A phenylalanine on a beta strand, surrounded by isoleucine and valine side chains and bordered by charged residues, marks the binding site on this GNAT family N-acetyltransferase from Listeria. The binder set against it is a 76-residue helical miniprotein with an acidic N-terminal tail.

The target sequence: MLKKVDTKYFPLILTSLLSSATFHPLKALELYNNNNSCTLYTTPENNGLIGVRMSRNYCEILHIAVSPSFQERGIASLMIQQIINLNSSIEIIIVETDSEAVIFYEKFGFRSIKLPSKYPNVTRFFCVYNLKNT

The starting binder: MRRDDDDDDDLSEEEREYLILLYLIEFLFEFPFSFSSKERKKFISSLENRIKSLPDIGSPRWSSLLRYLERAERKR

Backbone model:
Amino acid sequence: MLKKVDTKYFPLILTSLLSSATFHPLKALELYNNNNSCTLYTTPENNGLIGVRMSRNYCEILHIAVSPSFQERGIASLMIQQIINLNSSIEIIIVETDSEAVIFYEKFGFRSIKLPSKYPNVTRFFCVYNLKNT
Amino acid sequence: MRRDDDDDDDLSEEEREYLILLYLIEFLFEFPFSFSSKERKKFISSLENRIKSLPDIGSPRWSSLLRYLERAERKR
Repeated sequence: MLKKVDTKYFPLILTSLLSSATFHPLKALELYNNNNSCTLYTTPENNGLIGVRMSRNYCEILHIAVSPSFQERGIASLMIQQIINLNSSIEIIIVETDSEAVIFYEKFGFRSIKLPSKYPNVTRFFCVYNLKNT
Repeated sequence: MRRDDDDDDDLSEEEREYLILLYLIEFLFEFPFSFSSKERKKFISSLENRIKSLPDIGSPRWSSLLRYLERAERKR
């Protein structure tokens, strides 16, 4: 279902999605191009994007985005589930996120801790999903 | 949904790994009873194996993570 994105020859149709997932899309592409452990995926419809880093038994979500007109339809949840299905070795999924997205991750089943604040009025969370004990 | 913070310096992969493991141990302190005893043991064992598999296992900071993990295991 998910398809890998060729980050060396990045499809222009995905530019808006990547820019909504990161303030530094070129730096993000460089990350995927320079690290075999990092993979960027898109949906067949090109309406969702999920980038992950695999490290033995844990998976870090680096980027996730859904096109605005397709939000609220469970696409982000489906992408995470498809990552799980593609990688039977995953025991733990981790993500660092903001106060808006943490609600989504908690509804999916992640548990969150609040990280020390680097800036006033900016709150970051570290979220963990443990697959071995679900 | 998620946006990277553009003021993160270029963390090495080693520094990034250290922070991830530190945050996972902090997670154990925050949620000491959110896992069953079996689930908690498996989670701690996975973290311990991860730290012990690092090439610098003898370095003071990795030893400090192992000691921190041991304290988190005893918290109830």

Every structure and binding effect described here is predicted by computer, and none has been measured in a lab. Each candidate is built from the working design, the best so far, and compared with it.

## Phe31 and Phe43

What happens when the binder's Phe31 goes to Leu and Phe43 to Arg? Phe31, in the loop after the first helix, rests on target Arg111, Ser112 and Ile113, while Phe43, in the second helix, lies against target Ile92.

Predicted affinity decreases, so the starting design stays. Leu31 only grazes Arg111, Arg43 hydrogen-bonds to target Asn133, and the binder shifts. Both substitutions give up aromatic packing, and either could be responsible.

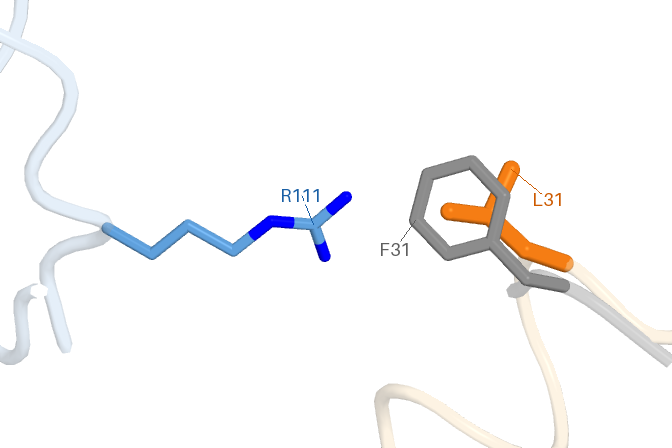
Phe31 to Leu near target Arg111, with the old binder overlaid on the new pose, the old side chain gray, the new one orange and target residues blue. These views use one predicted model apiece and draw its polar contacts as dashes; the text goes by what most predictions agree on, which may be fewer bonds.

## Trp62

Does Trp62 to Tyr matter? This residue in the binder's third helix has no lasting contact with the target.

Predicted affinity is essentially unchanged, and Trp62 stays. The tyrosine makes no steady contact either, which probably explains the indifference.

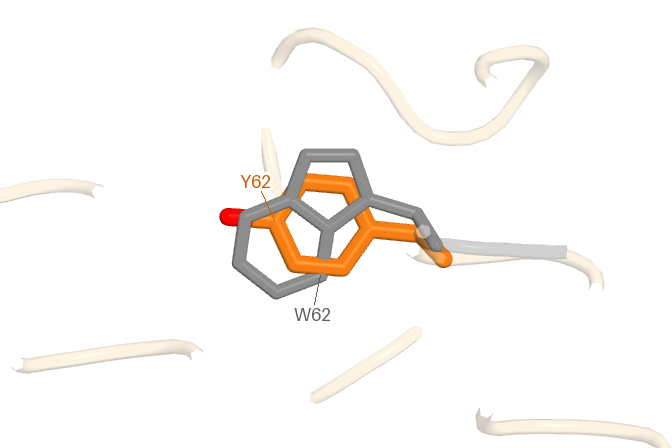
Trp62 to Tyr, with no target residue close enough to draw.

## Met1 and Arg3

How does the tail respond to Met1 to Arg and Arg3 to Tyr? Met1 leans on target Ile64. Arg3 lies against target Ser20 and Phe23 and hydrogen-bonds to the backbone of Ser19.

Predicted affinity increases, and this becomes the working design. Arg1 only brushes target Ile64 and Ala65, and Tyr3 makes glancing contacts around Ala21, Glu96 and Thr97. Farther away, binder Phe35 gains packing on target Ile92. The light tail contacts do not explain the gain, and neither substitution can be credited alone.

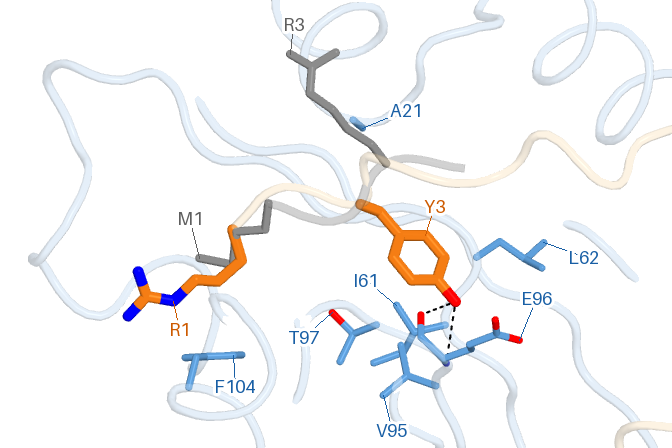
Arg3 to Tyr and Met1 to Arg, with target residues including Ala21, Glu96, Thr97 and Phe104.

## Asp9 and Glu17

What about Asp9 to Leu with Glu17 to Asp? Asp9, in the tail, forms a salt bridge with target Lys27. Glu17, in the first helix, hardly reaches target Tyr58.

The pair decreases predicted affinity and is dropped. Leu9 still touches Lys27 but cannot pair with its charge, while Asp17 gains a salt bridge to target Arg53 and a hydrogen bond to Ser55. The pose shifts, and binder Ser34 and Phe35 lose contacts, which may outweigh that gain.

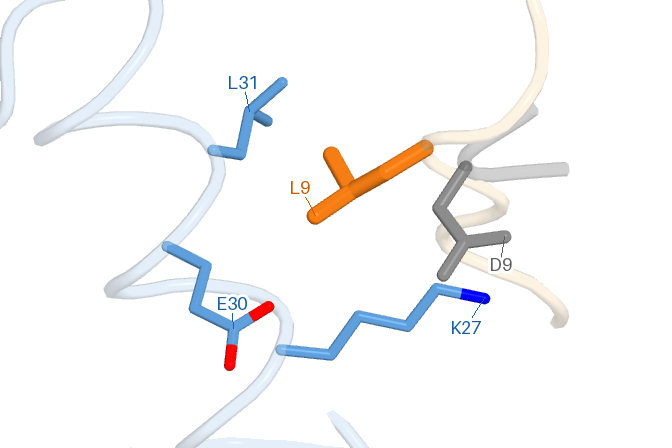
Asp9 to Leu near target Lys27, Glu30 and Leu31, with the old binder overlaid on the new pose.

## Asp5

Is Asp5 to Asn noticed? The tail's aspartate just skims target Arg124.

Predicted affinity holds level, and Asp5 remains. Asn5 lightly touches target Glu96 and Arg124, so the charge here seems to contribute little.

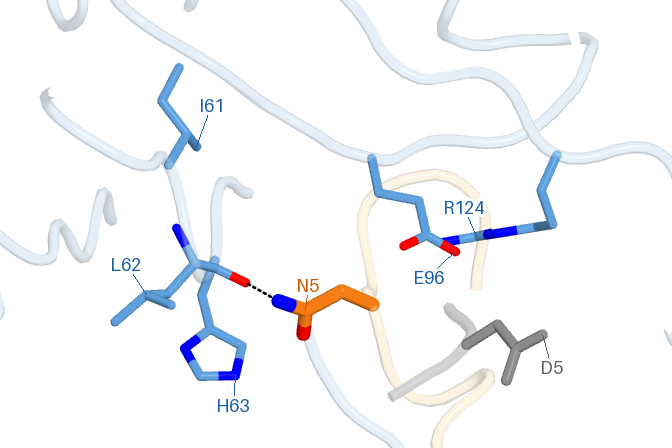
Asp5 to Asn near target residues including His63, Glu96 and Arg124.

## Leu24 and Phe27

How does the first helix take Leu24 to Tyr and Phe27 to Ile? Leu24 sits against target Tyr58 and Phe126, and Phe27 covers target Arg111 and Val128.

Predicted affinity decreases sharply, and the candidate is discarded. No reliable pose emerges, so there are no new contacts to read. Tyrosine may crowd the target's strands, or isoleucine may fail to replace the broad ring of Phe27.

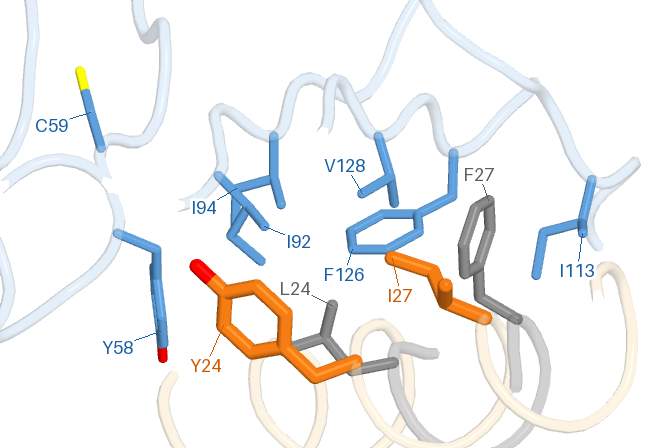
Leu24 to Tyr and Phe27 to Ile, overlaid on the earlier pose, near target residues including Tyr58, Phe126 and Val128.

## Glu17 and Ser34

What comes of pairing Glu17 to Asp with Ser34 to Phe? Glu17 is still only just touching target Tyr58. Ser34, in the loop between the first two helices, hydrogen-bonds through its backbone to target Asn130 and Asn133.

Together they increase predicted affinity, and both are carried forward. Phe34 spreads across target Arg111, Val128, Tyr129 and Asn130. Asp17 forms a salt bridge with Arg53 and a hydrogen bond with Tyr58. The added nonpolar coverage is a plausible cause, since the same salt bridge appeared in a losing candidate, but the two effects are not separated.

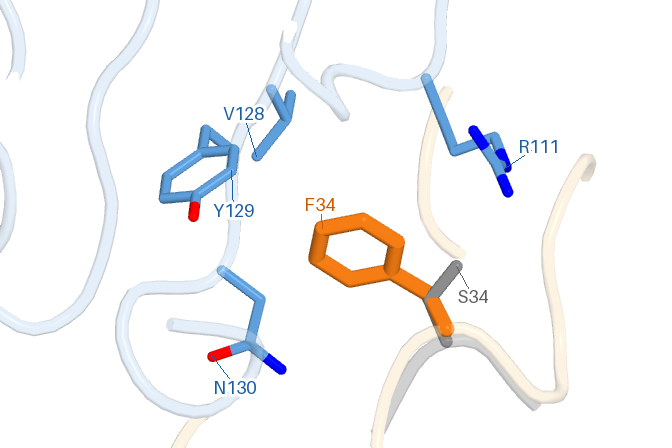
Ser34 to Phe beside target Arg111, Val128, Tyr129 and Asn130.

## Asp6 and Phe35

Where do Asp6 to Glu and Phe35 to Ile lead? Asp6 rests on target His24, and the loop residue Phe35 on target Ile92 and Asn130.

A large decrease in predicted affinity rules the pair out. Glu6 adds a hydrogen bond to His24, but Ile35 has no steady hold on the target, and its neighbor Phe34 loses target Tyr129. The likelier culprit is isoleucine, which is hydrophobic but lacks the reach of phenylalanine.

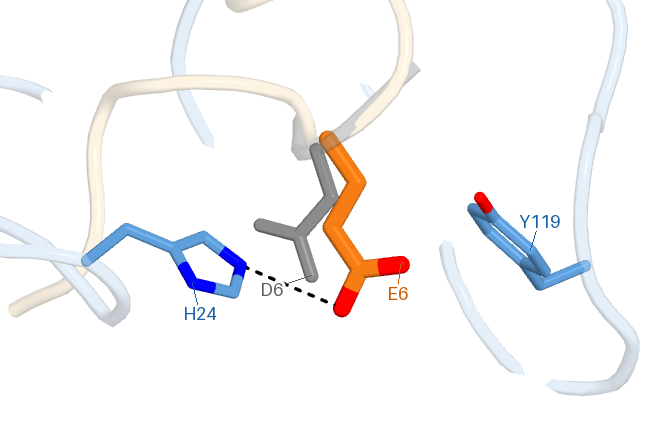
Asp6 to Glu near target His24 and Tyr119.

## Leu24

What does Leu24 to Ala do? In the working design, this leucine contacts target Tyr58, Ile92 and Phe126.

Predicted affinity increases, and Ala24 joins the working design. Of those partners it keeps only Phe126, but the binder settles into a different pose. In the tail, Tyr3 gains packing on target Phe104 and a backbone hydrogen bond to Thr97, while Asp5 gains a backbone hydrogen bond to target Arg124. The smaller side chain may let the whole binder seat better, even though Ile20 and Phe31 give up some packing.

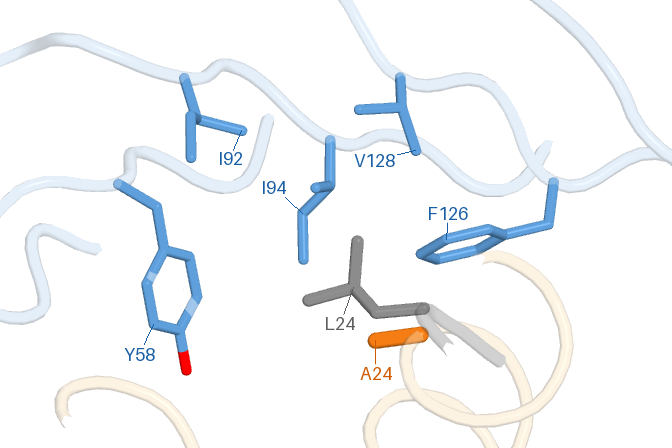
Leu24 to Ala facing target Tyr58, Ile92, Ile94, Phe126 and Val128.

## Arg2 and Asp9

How much do Arg2 to Asn and Asp9 to Leu change? Arg2 lies along target Ser20, Ala21 and Phe23, and Asp9 now touches target His24.

Predicted affinity barely moves, and neither is kept. Asn2 has no stable contact, Leu9 grazes target His24 and Lys27, and binder Tyr3 loses several partners. These tail contacts appear to be worth little.

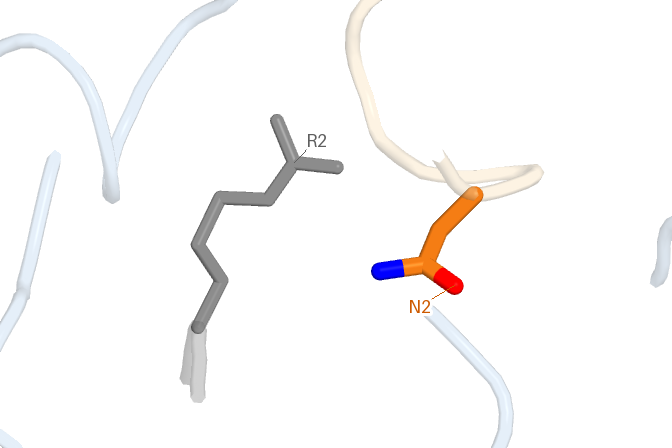
Arg2 to Asn, with the old binder overlaid on the new pose and no target residue close enough to draw.

## Arg1 and Asn49

What is the effect of Arg1 to Tyr and Asn49 to Tyr? Arg1 now has a salt bridge with target Glu72, and Asn49, in the second helix, meets target Arg56.

There is no real change in predicted affinity, so the working design stands. Tyr1 brushes target Val66 and Gln71, and Tyr49 keeps the Arg56 contact. Unless the effects cancel, the terminal salt bridge looks dispensable.

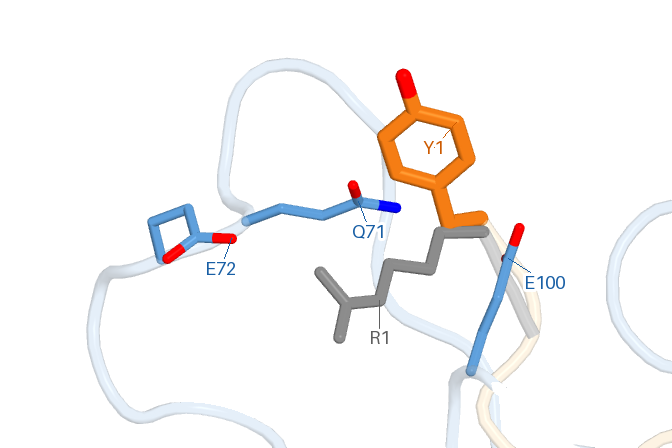
Arg1 to Tyr near target Gln71, Glu72 and Glu100.

## Asp5 and Arg50

What follows from Asp5 to Asn with Arg50 to Ile? Asp5 bonds through its backbone to target Arg124 and sits near the like-charged Asp98. Arg50, in the second helix, lies against target Arg53, also a like charge.

Predicted affinity decreases steeply, with no dependable pose, and the pair is rejected. Removing like charges might have been expected to help. Since Asn5 was harmless earlier, suspicion falls on position 50, where a short, branched, nonpolar side chain may suit the polar surroundings poorly.

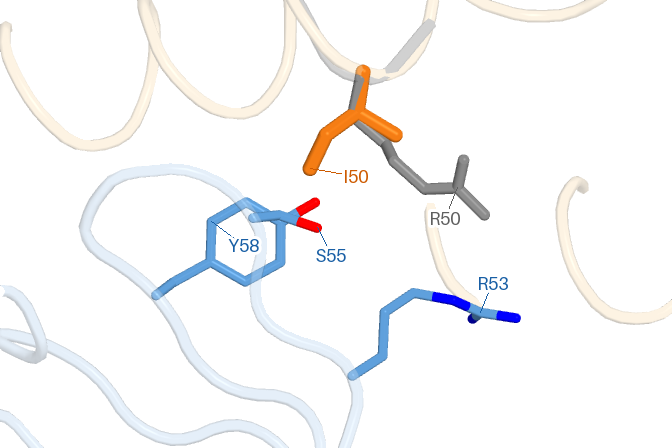
Arg50 to Ile, overlaid on the earlier pose, near target Arg53, Ser55 and Tyr58.

## Tyr3

What if Tyr3 returns to Arg? The tyrosine now nestles among target Ile64, Val66, Ala76 and Phe104, with backbone hydrogen bonds to Thr97 and Tyr105.

Predicted affinity stays about the same, and Tyr3 is retained. Arg3 only skims target Thr22, Asp98 and Arg124. Losing so snug a fit at no apparent cost suggests that the tail's placement is not what holds the complex together.

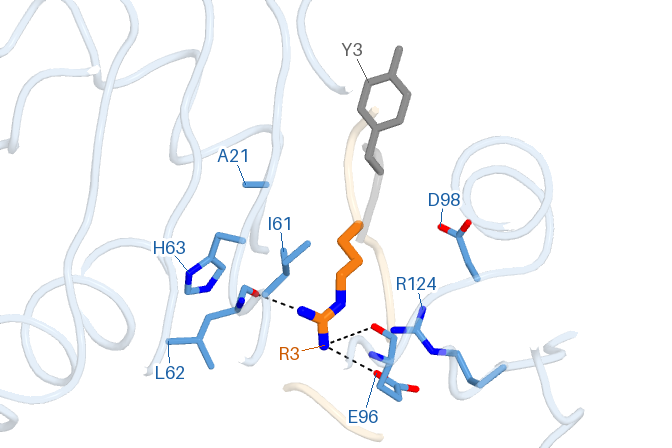
Tyr3 to Arg, with the old binder overlaid on the new pose, near target residues including Ala21, Asp98 and Arg124.

## Phe31

How does Phe31 to His fare? The phenylalanine packs against target Arg111 and Ile113.

This single substitution greatly decreases predicted affinity, so Phe31 stays. His31 keeps Arg111 and hydrogen-bonds to the backbone of target Ser112, but it loses Ile113 and the pose shifts. The spot seems to need a large nonpolar ring, which also fits the earlier loss in the candidate carrying Leu31.

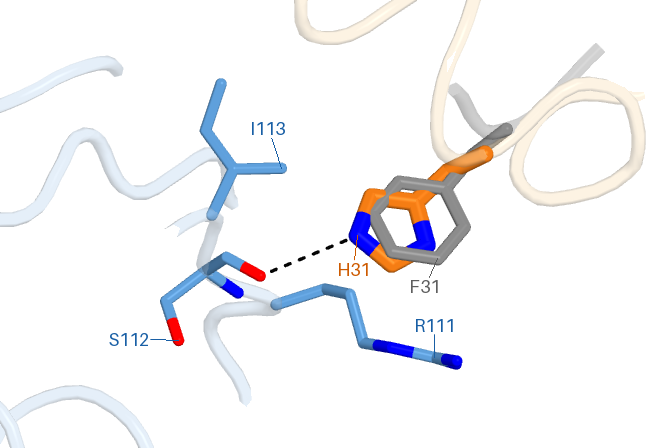
Phe31 to His beside target Arg111, Ser112 and Ile113.

## Asp5 and Lys42

Do Asp5 to Asn and Lys42 to Arg make a difference? Asp5 sits by target Asp98 and Arg124. Lys42, in the second helix, touches target Asn57 and forms a salt bridge with Glu91.

Predicted affinity is much as before, and neither is adopted. Arg42 preserves the salt bridge, though near target Lys132, and Asn5 grazes target Leu62 and Arg124. Another neutral result with Asn5 strengthens the case that Ile50 caused the earlier collapse.

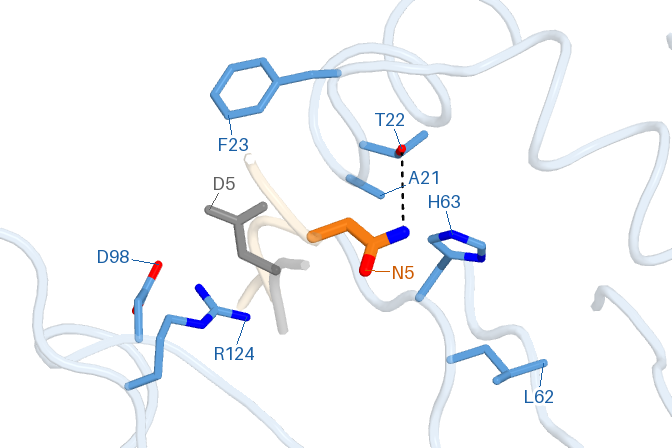
Asp5 to Asn near target residues including Leu62, Asp98 and Arg124.

## Ala24 and Phe43

What results from Ala24 to Leu with Phe43 to Met? Ala24 touches target Phe126, and Phe43 spans target Tyr58 and Ile92.

Predicted affinity decreases by a wide margin, and the working design is unchanged. Leu24 finds no partner beyond Phe126, Met43 keeps Ile92 but loses Tyr58, and several tail hydrogen bonds disappear. Leucine has already proved less favorable than alanine here, and losing the ring at 43 may add to the cost.

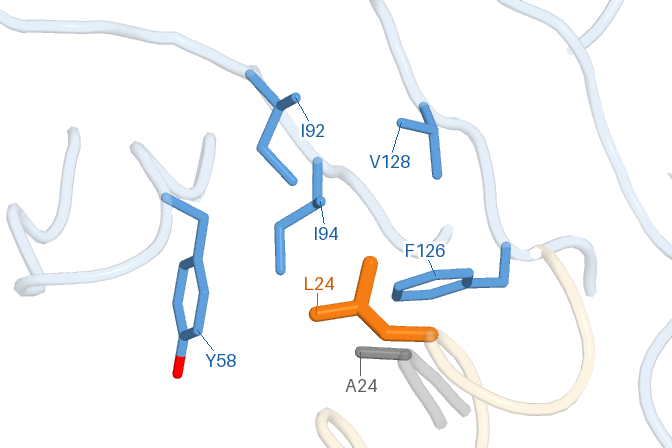
Ala24 to Leu facing target Tyr58, Ile92, Ile94, Phe126 and Val128.

## Tyr3 and Phe34

What happens with Tyr3 to Arg and Phe34 to Ser together? Tyr3 sits among target Ile64, Val66, Ala76 and Phe104, and Phe34 covers target Arg111, Val128 and Asn130.

The decrease in predicted affinity is large, no trustworthy pose is found, and the candidate is set aside. Arg3 alone was neutral in this same working design, so losing Phe34 is the probable cause, though the two reversals may compound each other.

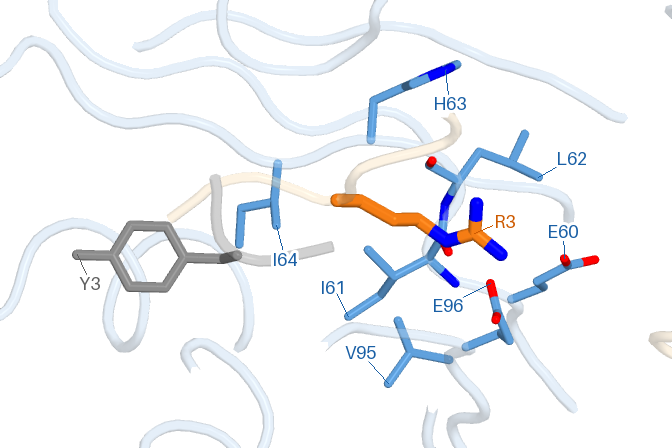
Tyr3 to Arg, overlaid on the earlier pose, near target residues including Leu62, His63, Ile64 and Glu96.

## What this target wants

The best design overall carries Met1 to Arg, Arg3 to Tyr, Glu17 to Asp, Leu24 to Ala and Ser34 to Phe. Its predicted affinity is far higher than that of the start, and its interface is modelled with confidence.

The final binder: RRYDDDDDDDLSEEERDYLILLYAIEFLFEFPFFFSSKERKKFISSLENRIKSLPDIGSPRWSSLLRYLERAERKR

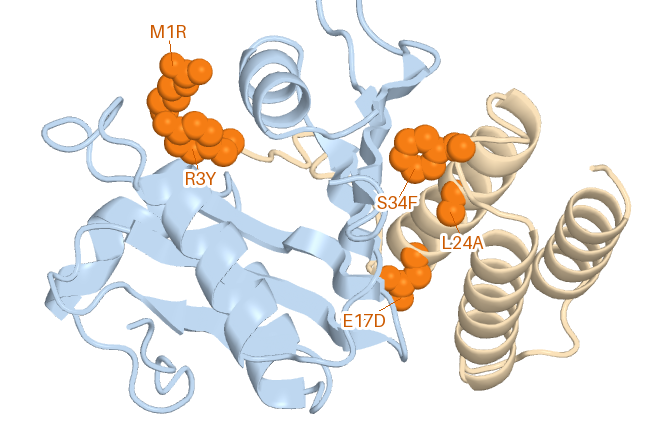
The final complex, with the target pale blue, the binder pale orange and side chains that differ from the start as orange spheres.

The predictions favor a band of phenylalanines across the target's strands. Binder positions 27, 31 and 34 cover the patch formed by target Arg111, Ile113, Phe126 and Val128, while 35 and 43 reach target Ile92, Asn130 and Tyr58. Every candidate that replaced one of these rings lost predicted affinity, although only position 31 was tested alone. Position 24, facing target Phe126, does best with a small side chain such as alanine.

At the polar rim, the modelled interface pairs binder Asp17 with target Arg53 and a positive residue at 42 with target Glu91. Arg50 appears worth keeping despite the like charge beside it. The tail tolerates many substitutions, and its contacts are a poor guide to the outcome. The predictions argue against adding bulk at 24, putting isoleucine at 50, or trading the phenylalanines for smaller or more polar side chains, even when a new hydrogen bond comes with the trade.